# A nanobody against the Lentzea immunity protein Imm1

The binder covers a stretch of Imm1's strands rich in threonines and acidic residues, and reaches across to a neighbouring helix. It is a 121-residue nanobody, numbered sequentially along its chain, as is the target.

Target sequence, possibly one domain of the protein: MSELAREFLMYVHTRANDRSAKRECWSYTRGEVTLTLGLGPGVGFALWTDGGSEWITSGGTNEDPVTYETDEETTEDFPAGCEHPIEVIIGVLERFVEHEDRSSDVRWASFRAASTRE

Starting nanobody: QVQLVESGGGLVQAGGSLRLSCAASGFTLSVWRMEWYRQAPGKEREGVASIARFGHGTRYADSVKGRFTISRDNAKNTVYLQMNSLKPEDTAVYYCNVKNGGSFGGPEDYWGQGTQVTVSA

The predicted pose of the binder on its target:
């Protein structure tokens, strides 16, 4: 496991222990795949992006769309059902950093980032 | 390996329009904040337009608001700058830039070679 992967894992564990955590996003890239984690108070989601395909965790606990800060002063709504207990999301990250695999221990649905048109 | 290739520049009369393209390779463009900058001779490089990760959030320099539009086509891994109502003061080399945003293992800040835009009176 690379030093960068270890550093990110430690950061995520720190955020997982923060019961007052604000919902924010952090990304980890390995090769052409980026895993984006939404990290909130005891919950989170994972978004898998490869070659223009985007997949988000599904079958989770939020009944309504949820808002995360994705960039400086910028928020985005993520689908109902995307959030899982933070421990599940940590497992998704661990699978990715160890094996470059999208975890089969959680359900995924197609996610389409909005395209901006003129 | 990360690359950004700007195109679409050229010579245009004041009041005209151009559409710049920035094709990205080596990373998925939609994950990262993408920005357009420009640099006129003898001036510092300045920010022109910005588009947020994943979403529709856009920001513009005051000097181009209402005239320029940044957009993204995820299927083509490309960001655009539509420039309307061009003025001679818009003359510059235009660059696109990817911002890491504090992520782990993403693209380092990278600048393309730029594309020249020249607006004649």
């Amino acid at each position: 496991m690379s030093e960068l992967a270890r550093e990110f894992l430690m950061y995520v564990h720190t955020r997982a222990n923060d019961r007052s955590a604000k919902r924010e996003c952090w990304s980890y890239t390995r090769g052409e795949v980026t895993l984006t984690l939404g990290l909130g108070p005891g919950v989170g989601f994972a978004l898998w992006t490869d070659g223009g395909s985007e997949w988000i965790t599904s079958g989770g606990t939020n009944e309504d769309p949820v808002t995360y800060e994705t960039d400086e002063e910028t928020t985005e709504d993520f689908p109902a059902g995307c959030e899982h207990p933070i421990e599940v999301i940590i497992g998704v990250l661990e699978r990715f950093v160890e094996h470059e695999d999208r975890s089969s221990d959680v359900r995924w649905a197609s996610f389409r980032a909005a395209s901006t048109r003129e | 390996q990360v690359q950004l290739v700007e195109s679409g520049g050229g010579l245009v009369q004041a009041g005209g329009s151009l559409r710049l393209s920035c094709a990205a390779s080596g990373f998925t463009l939609s994950v990262w904040r993408m920005e357009w900058y420009r640099q006129a001779p003898g001036k510092e490089r300045e920010g022109v337009a910005s588009i947020a990760r994943f979403g529709h959030g856009t920001r513009y320099a005051d000097s181009v608001k209402g005239r320029f539009t940044i957009s993204r086509d995820n299927a083509k891994n490309t960001v655009y700058l539509q420039m309307n109502s061009l003025k001679p003061e818009d003359t510059a080399v235009y660059y696109c830039n990817v911002k890491n945003g504090g992520s782990f293992g993403g693209p380092e800040d990278y600048w393309g070679q730029g594309t020249q835009v020249t607006v004649s009176a």

At the start, the binder's CDR1 loop lies against target T34 and T49 and forms a salt bridge with D71. CDR2 meets target T36, L47 and T70, while CDR3 sets binder F104 against helix residues L4, E7 and F8.

All structures and outcomes here come from a structural model and are plausible predictions that no measurement has checked. Each step mutates the working design, the best nanobody so far, and is compared with it.

## CDR3 and the strand around target W26

Step 1 introduces G102K and S103D. The glycine only grazes target W26, and the serine rests on target S27. Predicted affinity is higher, and both mutations are kept. K102 forms a salt bridge with target E24 and packs on W26 and D71, while D103 stays on S27. CDR2 also gains contacts with target E76. A long, positive side chain plausibly suits this acidic, aromatic patch, though the two mutations are not separated.

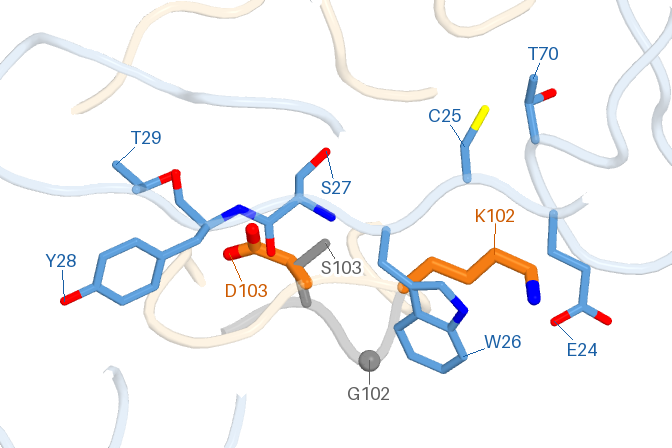
G102K and S103D near target E24, W26 and S27, with old side chains gray, new ones orange and target residues blue. Here and below, any dashes link polar atoms that lie close in one sampled model; the text goes by what most predictions agree on, which may be fewer bonds.

Step 2 applies G101H and E108K at positions without steady target contact. The pair gives higher predicted affinity and joins the working design. H101 merely brushes target D71 and E72, K108 makes no lasting contact, and a few packing contacts disappear elsewhere. Contacts do not explain the gain, although added positive charge may suit an acidic target.

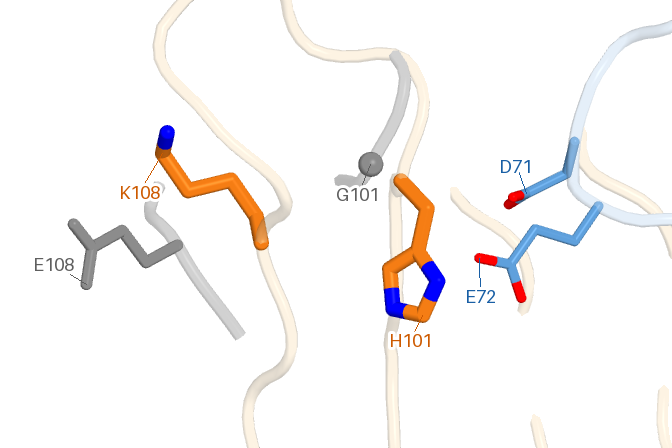
G101H and E108K, shown with target D71 and E72.

## CDR2 and the surface around target E76

Step 3 combines I51L, A52S and G55H. Binder I51 has no steady contact, A52 packs on target E76, and the G55 backbone hydrogen-bonds to it. Predicted affinity is higher, so all three carry forward. The S52 hydroxyl adds a hydrogen bond to E76, and H55 reaches the target's D77 backbone and F111; L51 stays out of contact. Giving the carboxylate another donor probably contributes.

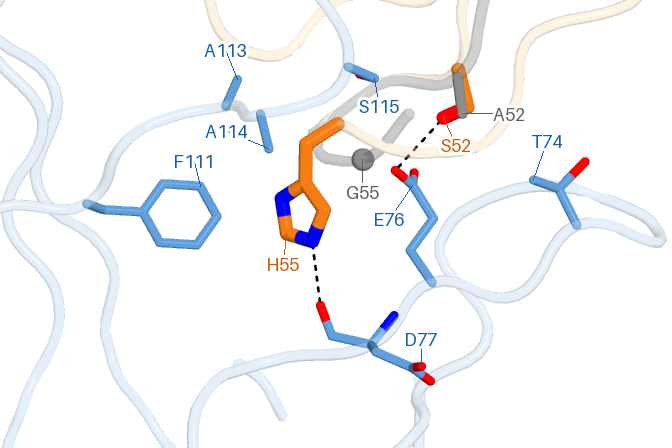
G55H and A52S beside target E76, D77 and F111.

Step 4 makes T28N, S52T and F54M. Binder T28 skims target E32, T49 and G51, S52 bonds to E76, and F54 packs on T36, L47, T70, E76, F78 and F111. The result is higher predicted affinity, and this becomes the working design. T52 keeps its bond and adds packing on target T74. M54 gives up T36 and L47, N28 remains peripheral, and H55 loses its firm contacts. Threonine's extra methyl and methionine's flexibility may improve the fit, but neither is tested alone.

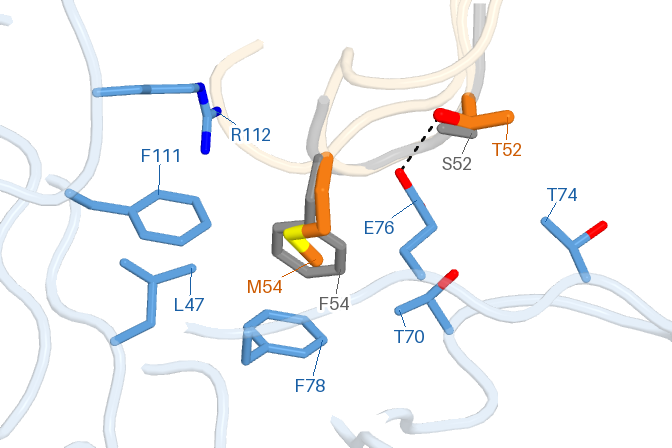
F54M and S52T among target T70, T74, E76, F78 and F111.

Step 5 tries T52A, M54F and H101G. Binder T52 engages target T74 and E76, M54 lies on T70, E76, F78 and F111, and H101 grazes D71. Predicted affinity is much lower, and the working design stands. F54 adds target L47, but A52 hardly reaches E76, and G101 still only grazes D71. Losing the threonine's hydrogen bond and packing is one likely cost.

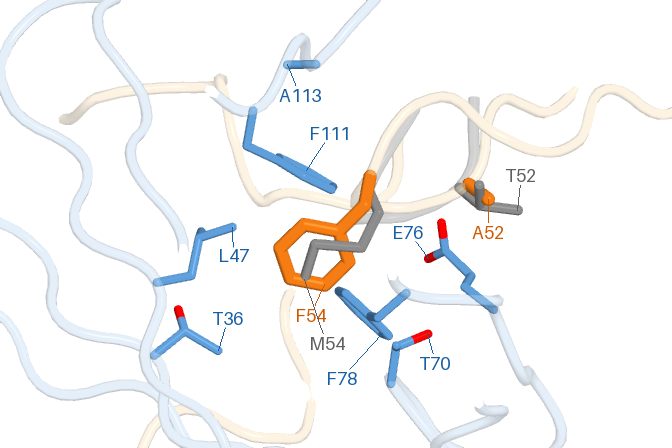
M54F and T52A near target L47, T70, E76 and F78.

## The helix and the flanking strands

Step 6 pairs S30G with F104H. Binder S30 packs on target T49 and hydrogen-bonds to E54 and R112; F104 nestles among L4, E7, F8, Y11 and W26. With predicted affinity far lower, both are dropped. The model finds no reliable placement for this variant. Removing a hydroxyl and making a hydrophobic anchor polar could each be responsible.

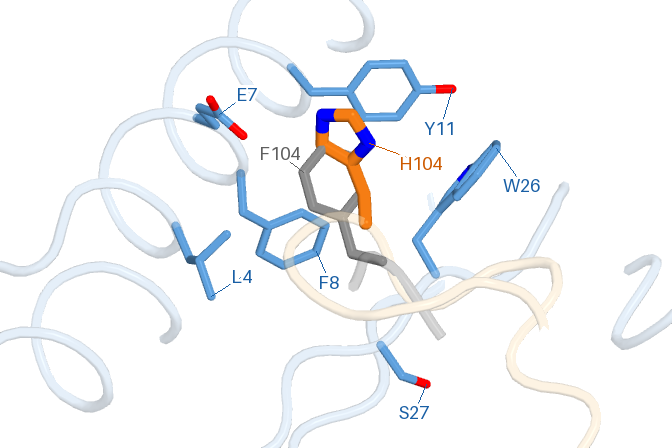
F104H with target L4, E7, F8, Y11 and W26.

Step 7 tests M54F and K102G. The methionine sits by target F78 and F111, and the lysine pairs with E24 while packing on C25 and W26. Predicted affinity is much lower, and neither is retained. F54 adds target T36 and L47, but G102 keeps only its backbone bond to S27. The lost lysine contacts offer a likely explanation, consistent with step 1.

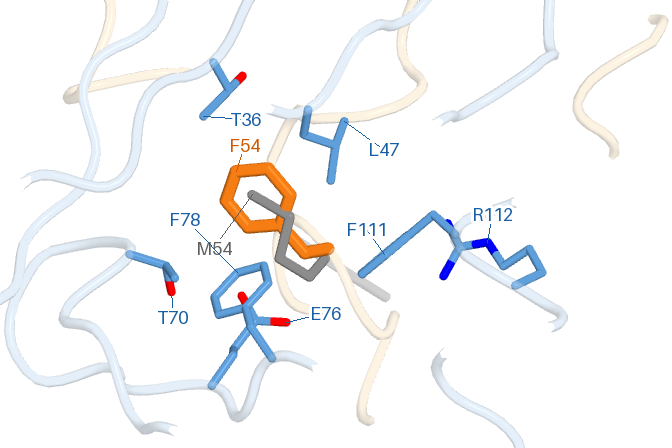
M54F among target T36, L47, T70, F78 and F111.

Step 8 brings in F27Y, H55Y and D103A. Binder F27 has no steady contact, H55 brushes target E76 and R112, and D103 brushes W26, S27 and T29. The variant has far lower predicted affinity and is set aside. Y55 packs on target E76, while Y27 and A103 offer little. Binder S30 loses target T49 and R112, and R53 loses its bond to target S27, suggesting indirect disruption despite new contacts elsewhere.

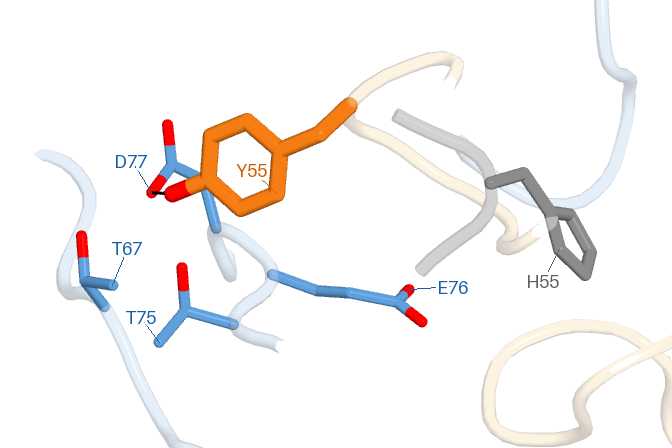
H55Y near target E76 and D77, with the old binder laid onto the new pose.

Step 9 changes CDR3 with N100I, D103F and F104Y. Binder N100 and D103 lightly touch target S27, and F104 sits against the helix. Predicted affinity is again much lower, and the mutations are discarded. No dependable pose emerges. Two new hydrophobic side chains may reshape the loop, or the tyrosine hydroxyl may fit poorly.

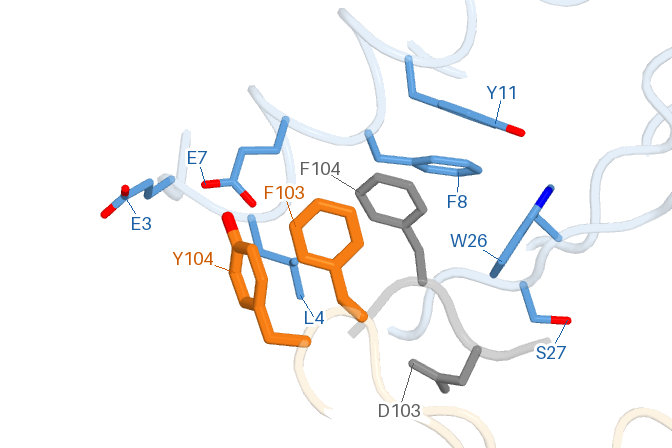
F104Y and D103F near target F8, Y11 and W26, with the variant laid onto the earlier design's pose.

Step 10 consists of F27L, at a position without steady contact, and K102R, which replaces the partner of target E24. Predicted affinity is lower, so the working design is unchanged. L27 stays out of contact. R102 retains target W26 and the backbone bond to S27, but lies against D71 and E72 and forms no salt bridge with E24. Positive charge alone seems insufficient here, though F27L may share the cost.

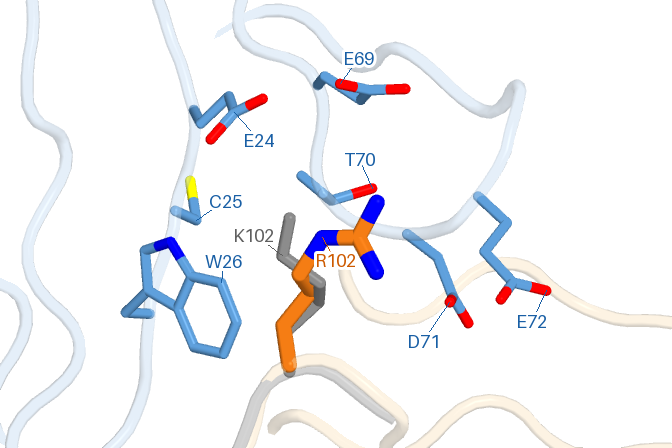
K102R with target E24, W26, D71 and E72.

## The CDR1 and CDR2 footprint

Step 11 introduces F27S, R53Y and M54L. Binder F27 lacks steady contact, R53 hydrogen-bonds to target S27, T70 and E76 and packs on D71, and M54 spans T70 to F111. Far lower predicted affinity rules the set out. S27 on the binder grazes target T29, Y53 only packs on E76, and L54 loses T70, F78 and its backbone bond to E76. Dismantling CDR2's hydrogen-bond network probably accounts for much of the drop.

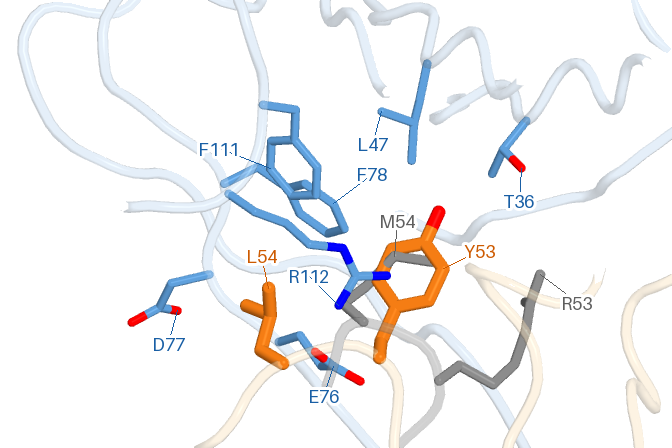
M54L and R53Y beside target E76, F78 and F111.

Step 12 makes N28T, T52A and M54F. Binder N28 skims the target near E32 and G51, T52 holds T74 and E76, and M54 packs by F78 and F111. Predicted affinity is much lower, and none carries forward. T28 bonds to the target backbone at E32 and G51, and F54 adds L47. However, A52 loses the bond to E76, and binder S30 loses target T49 and R112. The resemblance to step 5 suggests that T52 and M54 are the preferable pair, without separating their roles.

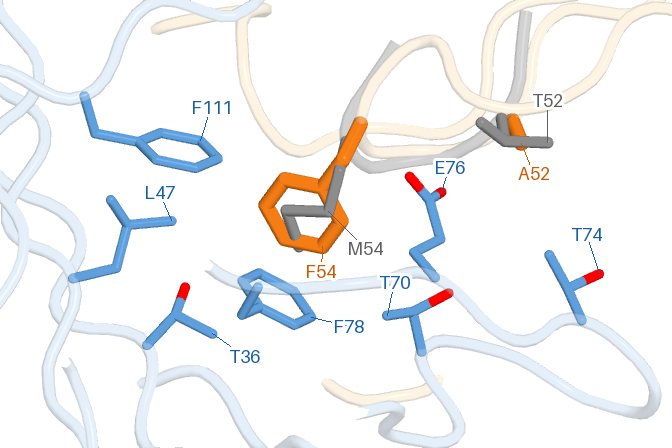
M54F and T52A with target L47, T74, E76 and F111.

## The CDR3 tip and the CDR1 rim

Step 13 applies D103N and G105L. The aspartate lightly touches target W26, S27 and T29, and the glycine grazes L4. This pair is rejected, with far lower predicted affinity. N103 remains marginal, while L105 packs on target L4 and Y28 and binder F104 loses L4. The leucine may crowd its neighbour or restrict a turn that needs glycine.

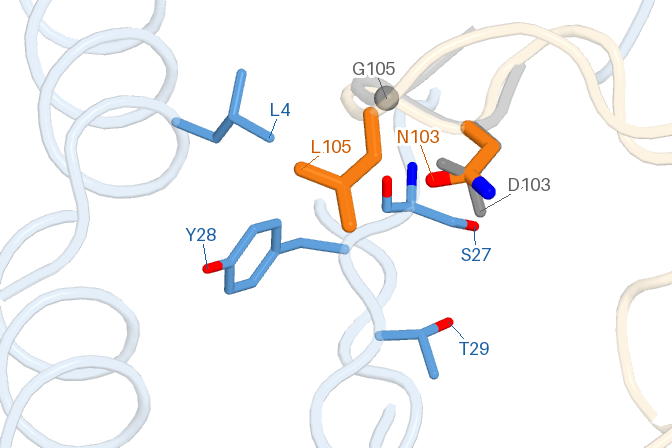
D103N and G105L near target L4, S27 and Y28.

Step 14 combines V31W, M54R and F104L. Binder V31 skims the strands around target T34 and T36, M54 packs by F78 and F111, and F104 meets the helix. Predicted affinity is much lower, and the working design stays. The pose shifts: W31 packs across the strands, R54 forms salt bridges with target E54 and E76, and L104 reaches L37 and L93. These gains apparently fail to offset the loss of target F78, F111, L4 and E7, and of the binder's T52 bond to E76.

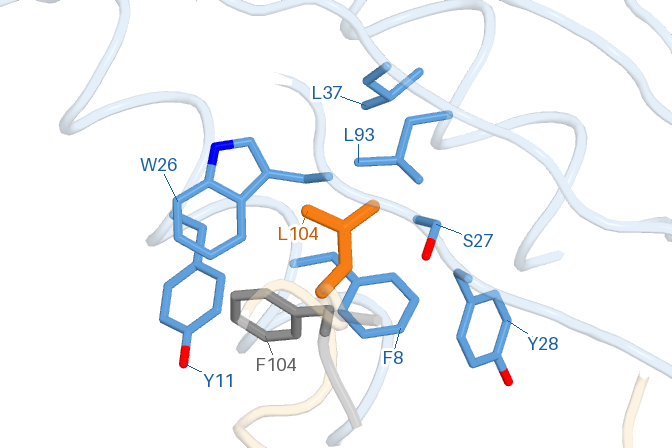
F104L among target F8, Y11, W26, L37 and L93.

Step 15 tries F27M, where the old side chain has no steady contact, and F104H, where it packs on the target helix and W26. Predicted affinity comes out far lower, and both are dropped. M27 makes no lasting contact. H104 keeps its backbone bond to target S27 but loses L4 and W26. A smaller, polar ring probably fills this site poorly, although binder F27 may also support CDR1 from within.

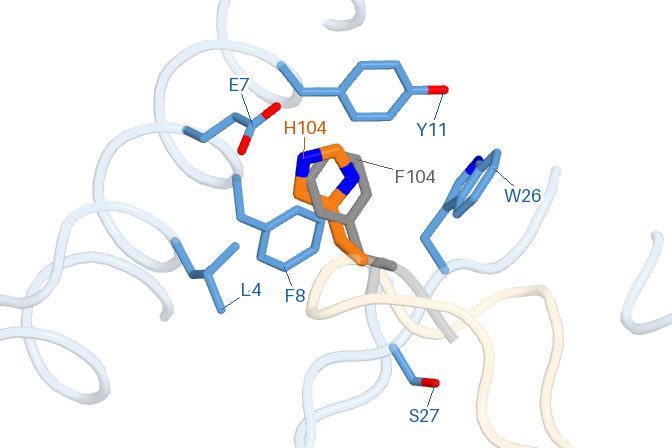
F104H beside target L4, F8, Y11 and W26.

Step 16 tests N28I and D103S. The asparagine brushes target E32 and T49 to G51, and the aspartate brushes W26, S27 and T29. The variant is not kept, as predicted affinity is much lower. I28 has no steady contact, and S103 bonds to target S27. The binder shifts, breaking the salt bridge from its R33 to target D71 and the bond from its R53 to target S27. Even these peripheral positions may help set the pose.

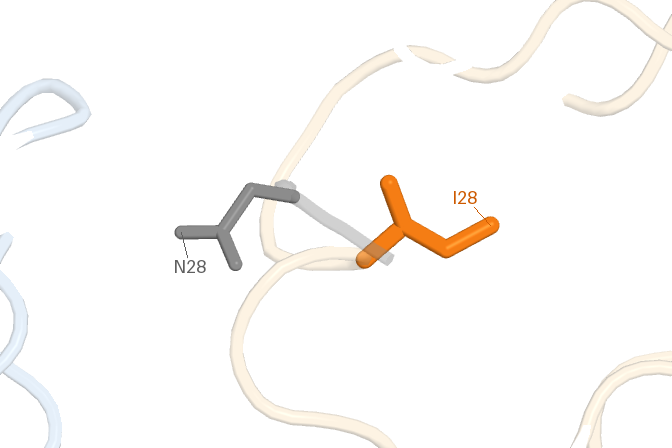
N28I, with the old binder laid onto the new pose and no target residue close enough to draw.

Step 17 makes N28S, K102V and F104M. Binder N28 lies at the rim, K102 pairs with target E24, and F104 packs on the helix. Predicted affinity is far lower, and the set is discarded. The model cannot place the variant with confidence, plausibly because CDR3 loses its charged and aromatic anchors together.

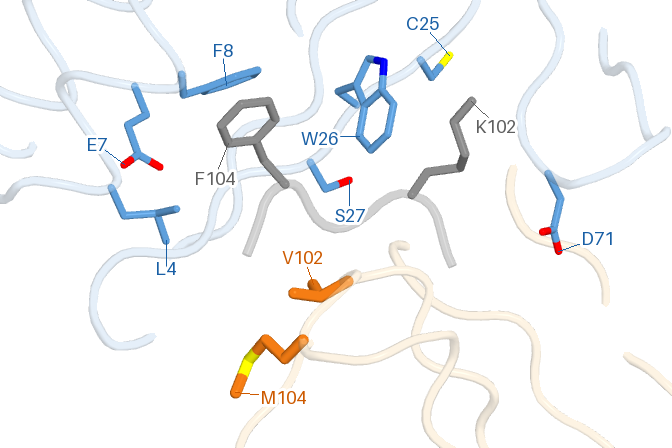
F104M and K102V near target F8, C25 and W26, with the variant laid onto the earlier design's pose.

## What the Imm1 surface favors

The best design is the one from step 4, with a confidently modelled interface and much higher predicted affinity than the start. It carries T28N, I51L, A52T, F54M, G55H, G101H, G102K, S103D and E108K.

Final nanobody: QVQLVESGGGLVQAGGSLRLSCAASGFNLSVWRMEWYRQAPGKEREGVASLTRMHHGTRYADSVKGRFTISRDNAKNTVYLQMNSLKPEDTAVYYCNVKNHKDFGGPKDYWGQGTQVTVSA

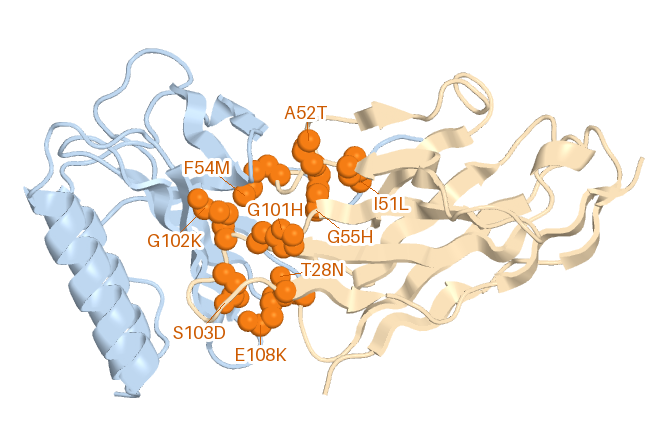
The final complex, with the target pale blue, the binder pale orange and side chains that differ from the start as orange spheres.

Because mutations come in groups, individual preferences remain inferences. In CDR3, the predictions favor phenylalanine at 104 against the target helix and W26, and lysine at 102 reaching target E24. Both also bond through their backbones to target S27.

In CDR2, they favor a small hydroxyl-bearing residue at 52, here threonine, for target E76, and arginine at 53 for target S27 and T70. A flexible hydrophobic methionine at 54 suits target F78 and F111. In CDR1, S30 provides a hydrogen bond to target E54, and R33 a salt bridge to target D71.

The predictions argue against replacing binder F104 or K102 even with similar residues, stripping hydrogen-bond donors from 30, 52 or 53, and adding bulk at 105. Positions 27, 28 and 103 also deserve caution despite their sparse contact. New contacts are a poor trade when the established ones are disturbed.